The target was a TrkA family protein, of which the sequence used here may be a single domain. The site was a patch of helices and strands with a short stretch of loop, mixing hydrophobic and polar side chains. All structures were predicted and every binding outcome was inferred from them, with nothing measured.

Target sequence: MLATHAPSPSRTDVLICLDNQQIASRISSLLSQQGLTVAAIPTADLQEWFDPTGCHLVVTHTAMIGDVRRRLNLPVVNIETFIFERPDHVTEGAARQFDGNAFVKRIFSVMNGTQRRAAE

The binder was a nanobody, numbered sequentially along its chain, and it began as: QVQLQESGGGLVQPGGSLRLSCAASGSISNILNMGWYRQPPGKQREWVATIALFGTLTYADSVKGRFAISRDNAKNTVYLQMNDLKPEDTAVYYCNAMGLFSESWGQGTQVTVSS

A model of the two together, with the target as the first chain:
Amino acid sequence: MLATHAPSPSRTDVLICLDNQQIASRISSLLSQQGLTVAAIPTADLQEWFDPTGCHLVVTHTAMIGDVRRRLNLPVVNIETFIFERPDHVTEGAARQFDGNAFVKRIFSVMNGTQRRAAE
Amino acid sequence: QVQLQESGGGLVQPGGSLRLSCAASGSISNILNMGWYRQPPGKQREWVATIALFGTLTYADSVKGRFAISRDNAKNTVYLQMNDLKPEDTAVYYCNAMGLFSESWGQGTQVTVSS
């Protein structure tokens, strides 16, 4: 029987810093299916979080952007900029919608680290 | 929200094939992935296969190599091609659509693998 140590990723690509565990899990799944290495923490753990391999970007929400930037000095993707409501929707309550395609494209744009890509 | 309608279930002999379909309607732009689950008689529902937003396919170990999930974006329909069926594959098969804020399920379609 081989000693089995699952290979750890050498680097976390995306840190998710959100309190809603279900949403964090769904975002983590979406990004992992694109080949990204993902870690998730609640916002309360931000100040104690440390990954010696580093991290490329953080996904969080509006209220945490300042704290994340001060603590980690990393690019931040605000999940809320991809969420909108349609107030004229006829179903019970306003239906929240999430533009997953735009979100994933933003993640890869930030991961590539090219400021020139938008200018080109 | 999203409405899901399964079809294609039935009775089939061991070794046979069956193709399930799941048509999605409603707020389909909210879907992050779609997949198939199954509930064998007297057991808990278990995951079978998923097709992700950008096309990545994943399968439970018990069906790898025998089942294939696919999608027709023009019809908003996801398929499960089931080959080399075994009695253990007998279950009610459910289509699932996962969005960021919600999850939707179909009503299920019965698959019975029996001599």

Each step mutated the baseline, meaning the best design so far, and was compared with it. The first baseline was the starting nanobody, which could not be placed reliably on the target.

The first step changed F to I at position 54 in the binder's CDR2, and computed binding went down. A branched aliphatic side chain replaced an aromatic ring, but with both poses uncertain, no contact could account for the result.

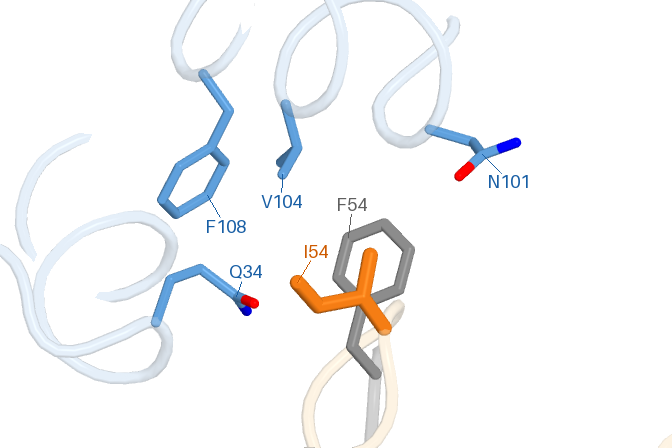
F to I at position 54 near target Q34, N101, V104 and F108, with the old side chain gray, the new one orange and target residues blue. Only one of the repeated predictions is pictured each time, with dashes for its possible hydrogen bonds; only those that persist from model to model count as bonds in the text.

Next door in CDR2, L to R at position 53 underperformed in silico. It put a long, positively charged side chain in place of a hydrophobic one, and the nanobody's placement stayed unresolved.

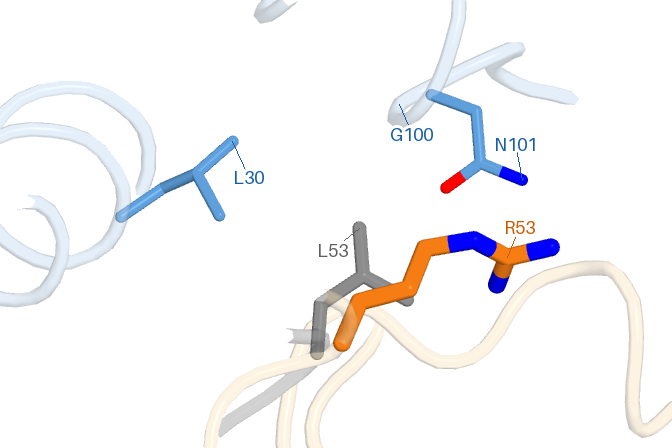
L to R at position 53, with target L30, G100 and N101.

L to Y at position 53 was then paired with E to S at position 103 in CDR3, and the modelled interface deteriorated. The pair added an aromatic ring and removed a negative charge, and their effects could not be separated.

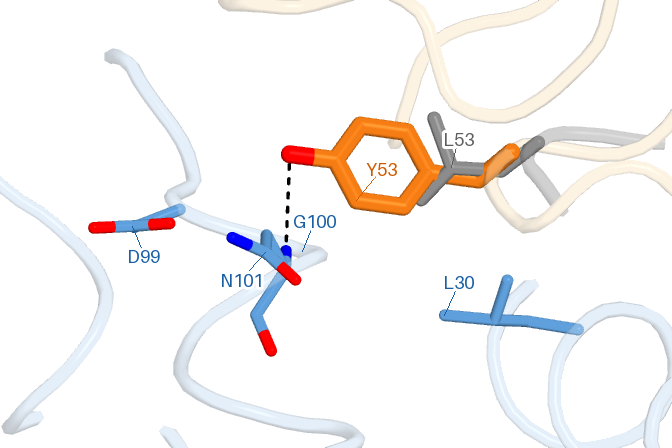
L to Y at position 53, with target L30, D99, G100 and N101.

With F to V at position 54 and F to L at position 101 in CDR3, computed binding went down. Both rings gave way to smaller aliphatic groups, and no dependable pose emerged.

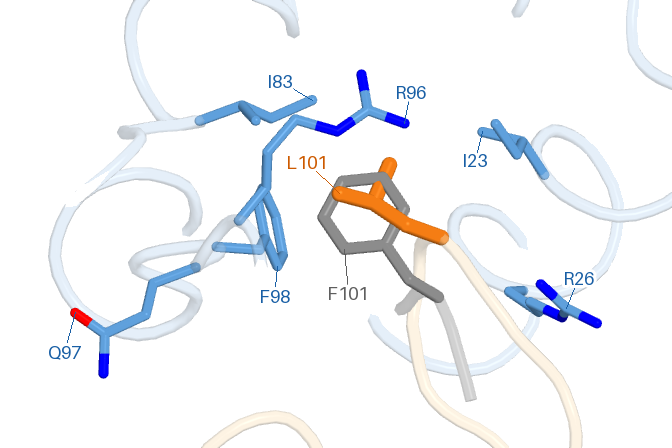
F to L at position 101, with target I23, R26, I83 and R96 to F98.

F to Y at both positions 54 and 101 also underperformed in silico. This kept the rings and added a hydroxyl to each, but the model was too uncertain to show whether either hydroxyl had a partner.

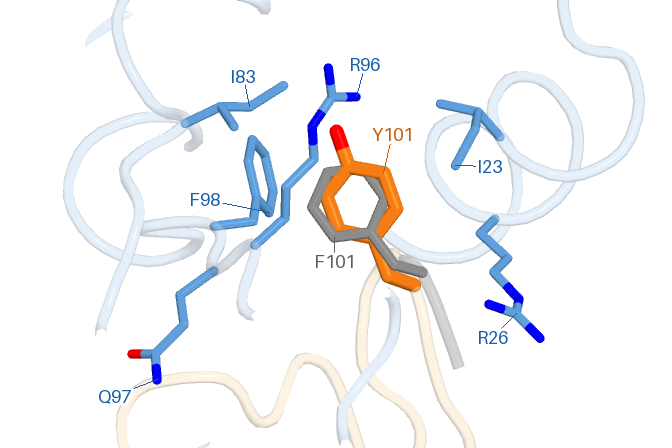
F to Y at position 101, with target I23, R26, I83 and R96 to F98.

The modelled interface deteriorated with L to W at position 100 in CDR3. The much larger side chain did not settle the nanobody on the target.

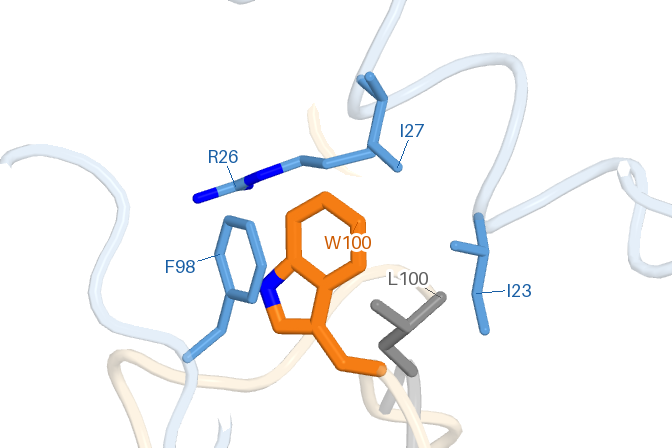
L to W at position 100, with target I23, R26, I27 and F98, and the old binder laid onto the new pose.

In CDR1, L to F at position 32 sent computed binding down. The position stayed hydrophobic and gained bulk, again without trustworthy contacts to interpret.

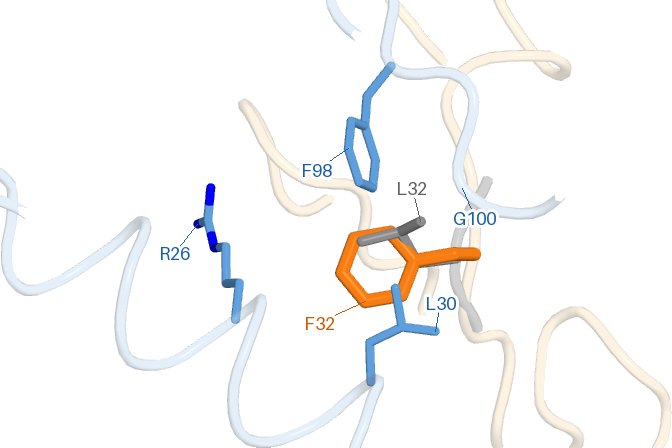
L to F at position 32, with target R26, L30, F98 and G100.

N to A at position 30 in CDR1, together with L to F at position 100, underperformed in silico. Removing an amide from one loop and adding a ring to another left the pose in doubt, so the starting sequence remained the baseline.

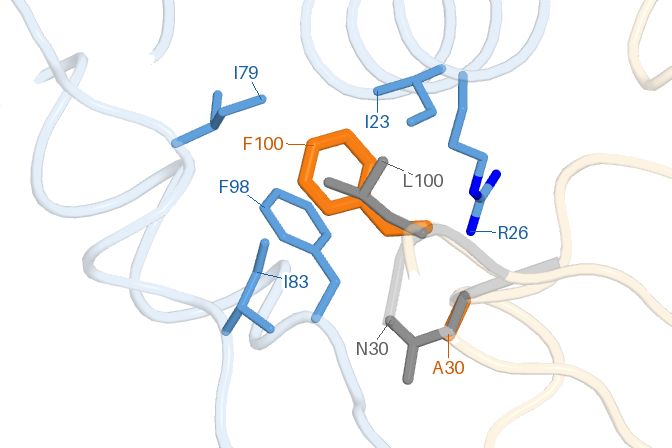
L to F at position 100 and N to A at position 30, with target I23, R26, I79, I83 and F98, and the old binder superposed on the new pose.

The next step combined N to Q at position 33 in CDR1 with A to G at position 52 in CDR2, and the modelled interface improved. Where there had been no reliable placement, binder Q33 now formed a hydrogen bond to the target's own Q33, which binder G52 also grazed. The longer amide may have reached a partner that asparagine could not, and losing the alanine methyl may have made room. Neither mutation was tested alone, so the gain belonged to the pair, and both entered the baseline.

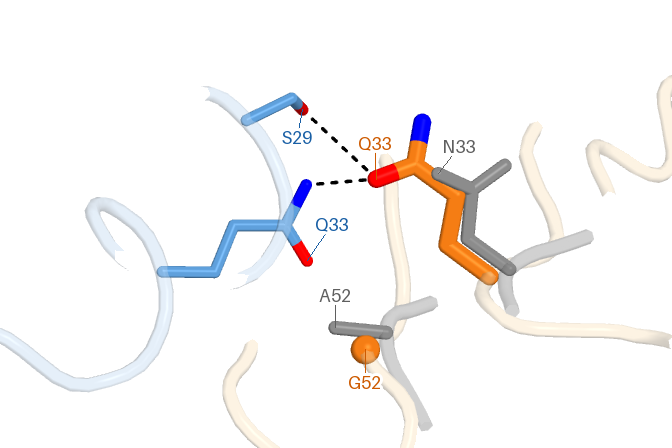
N to Q at position 33 and A to G at position 52, with target S29 and Q33.

After I to M at position 31 in CDR1, computed binding went up sharply. Neither residue had a consistent contact with the target, and neighbouring binder N30 actually stopped resting firmly against target Q97, so contacts did not explain the gain. An unbranched, more flexible side chain may have let the loop sit differently. M31 was carried forward.

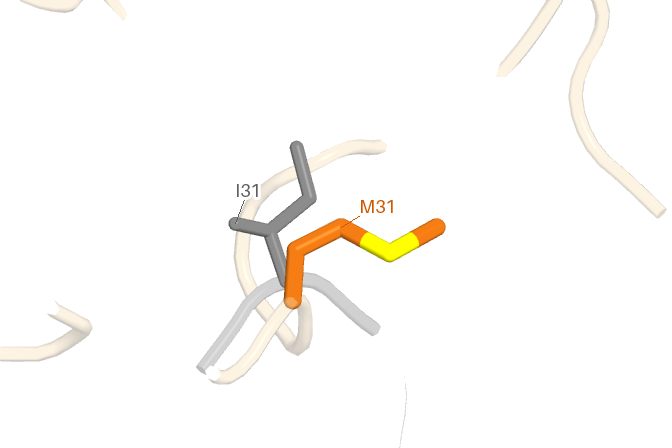
I to M at position 31, with no target residue close enough to be drawn.

F to V at position 101 underperformed in silico by a wide margin. The ring had lain against target I23, I83, R96 and Q97, whereas valine only brushed I23, R26 and R96. Binder L100 picked up contact with target I83, which did not make up the loss. Valine was probably too small to cover a surface formed by two isoleucines and the stems of long polar side chains.

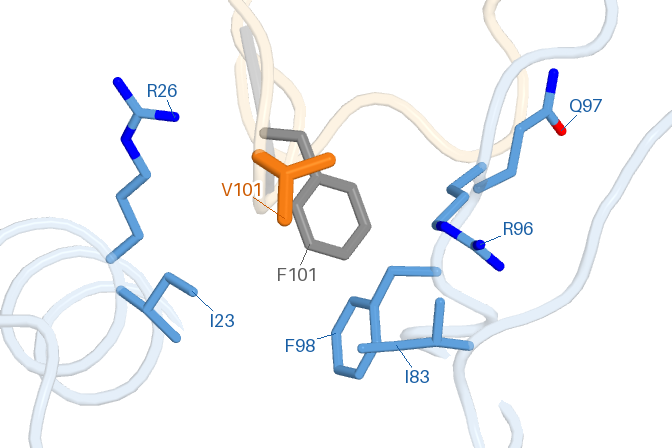
F to V at position 101, with target I23, R26, I83 and R96 to F98.

Computed binding went down with N to I at position 30. The asparagine had lightly touched target F84, Q97, F98 and D99, while isoleucine pressed against Q97 alone. A hydrophobic group may have been a poor match for this partly polar edge, even though it made a firmer contact.

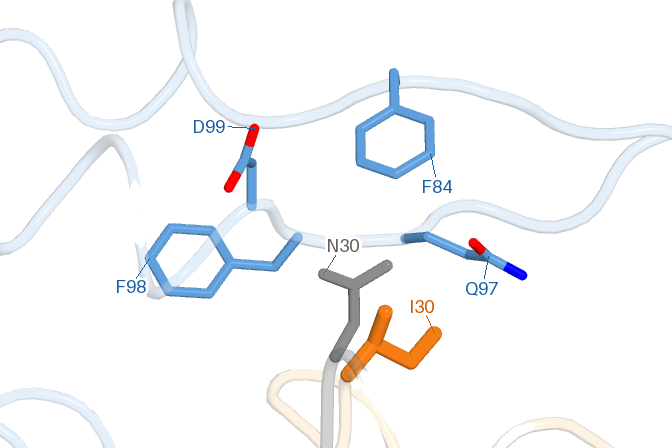
N to I at position 30, with target F84, Q97, F98 and D99.

When N to G at position 30 was combined with G to M at position 99 in CDR3, the modelled interface deteriorated. Binder G30 kept only faint contact with target Q97 and F98, and M99 preserved the backbone hydrogen bond that glycine had made to target R26. Target Q97 gained a hydrogen bond from binder S29 but lost its close contact with binder F101. That exchange may have been unfavorable, though it could not be assigned to either mutation.

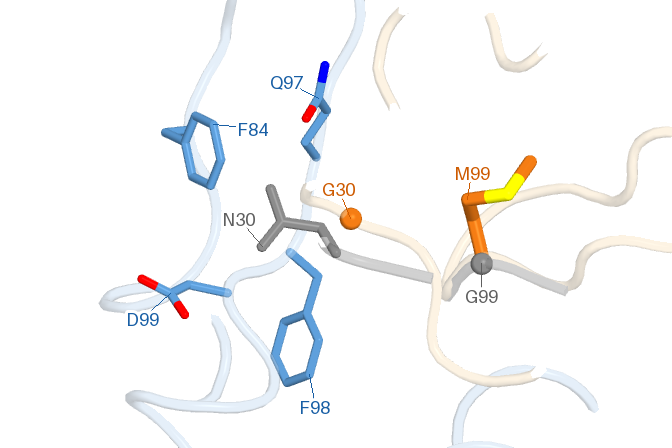
N to G at position 30 and G to M at position 99, with target F84, Q97, F98 and D99.

L to I at position 53 underperformed in silico. Leucine had sat against target L30 and G100, and isoleucine shifted to G100 and N101. The two side chains are equal in size, so the likely cause was shape, with the earlier branch giving up a hydrophobic partner for a polar one.

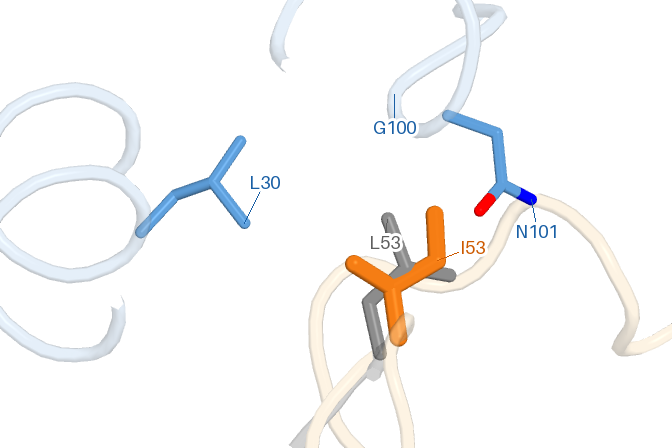
L to I at position 53, with target L30, G100 and N101.

With L to W at the same position, computed binding went down steeply. Tryptophan kept the contacts with target L30 and G100, and both leaned on and hydrogen-bonded to target N101. Elsewhere, binder L100 gained contact with target I83, but binder G99 lost its backbone hydrogen bond to target R26. The bulky ring seemed to have shifted the nanobody, enriching the local contacts at the expense of CDR3's hold.

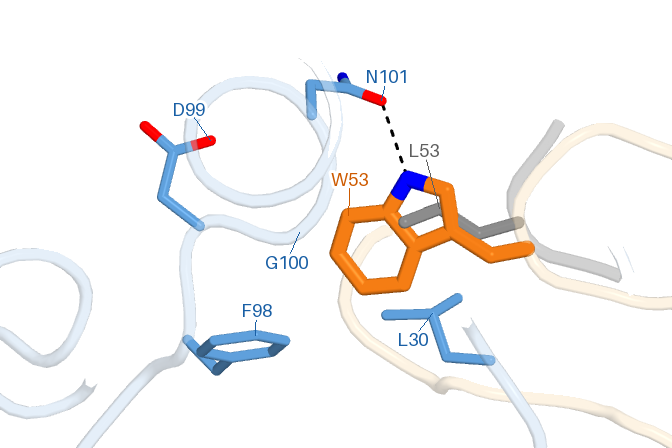
L to W at position 53, with target L30 and F98 to N101.

T to S at position 58 in CDR2 outperformed the baseline in silico. The mutation removed a methyl group and kept the hydroxyl. Neither residue engaged the target consistently, so the contacts offered no explanation, and S58 joined the baseline.

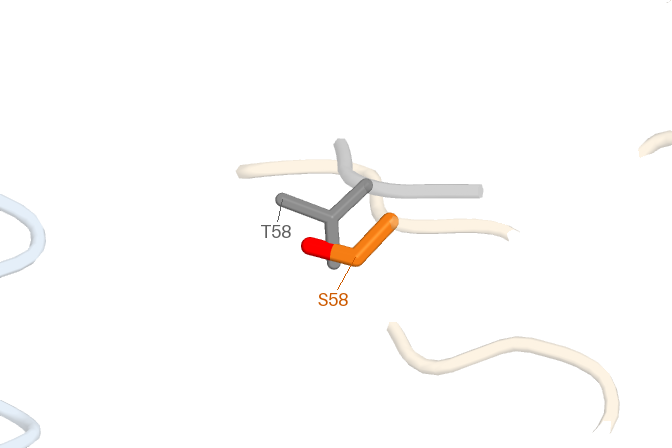
T to S at position 58, with no target residue near enough to be shown.

G to L at position 99 made the modelled interface deteriorate severely. The backbone hydrogen bond to target R26 disappeared, leaving only a glancing contact with that residue. Methionine had kept the bond in the earlier double mutant, so glycine was not strictly required for it. Leucine's branched bulk may have been harder to accommodate without moving the backbone.

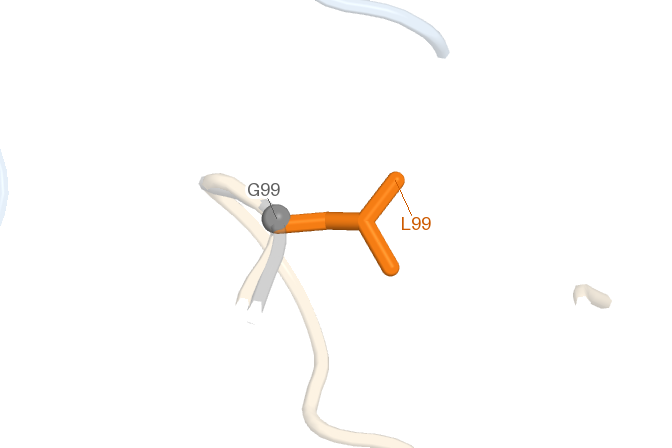
G to L at position 99, with no target residue within drawing range.

The best design therefore carried I to M at position 31, N to Q at position 33, A to G at position 52 and T to S at position 58. Its computed binding was far above that of the start, and its interface was predicted with confidence.

Final sequence: QVQLQESGGGLVQPGGSLRLSCAASGSISNMLQMGWYRQPPGKQREWVATIGLFGTLSYADSVKGRFAISRDNAKNTVYLQMNDLKPEDTAVYYCNAMGLFSESWGQGTQVTVSS

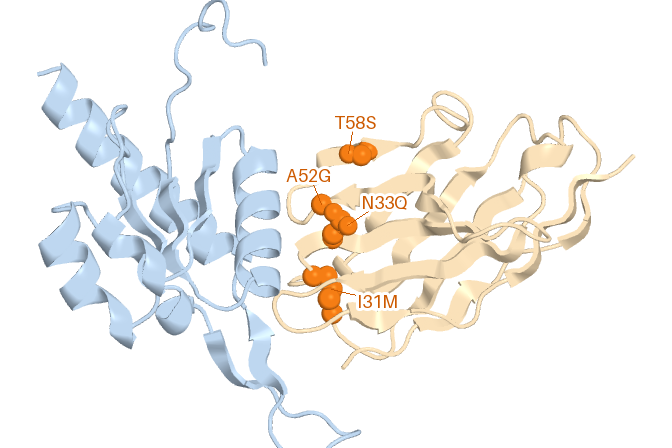
The whole final complex, with the target pale blue, the binder pale orange and the side chains that differ from the start as orange spheres.

On this target, the predictions favored hydrophobic side chains of well-matched size arranged around backbone hydrogen bonds to target R26. In the best design, binder G99 and L100 made those bonds, and binder M98 lay against the same arginine. Binder L100 also covered target I23, I27 and F98, while binder F101 rested on target I23, I83 and R96, where a large ring was much preferred to valine. From CDR1, binder L32 met target F98. From CDR2, binder L53 fitted against target L30 and G100, and binder F54 spanned target L30, Q34, N101 and V104. The preferences for L32, F54 and L100 were less secure, since their alternatives were tried only while the pose was uncertain.

The predictions also favored keeping Q33 with G52 in the binder, a small polar residue such as asparagine at position 30, and M31 and S58 despite their lack of steady target contact. They argued against shrinking position 101, changing the branching or adding bulk at position 53, and placing leucine at position 99. An extra local contact was no sure sign of better predicted binding, least of all when it came with the loss of a backbone hydrogen bond to target R26.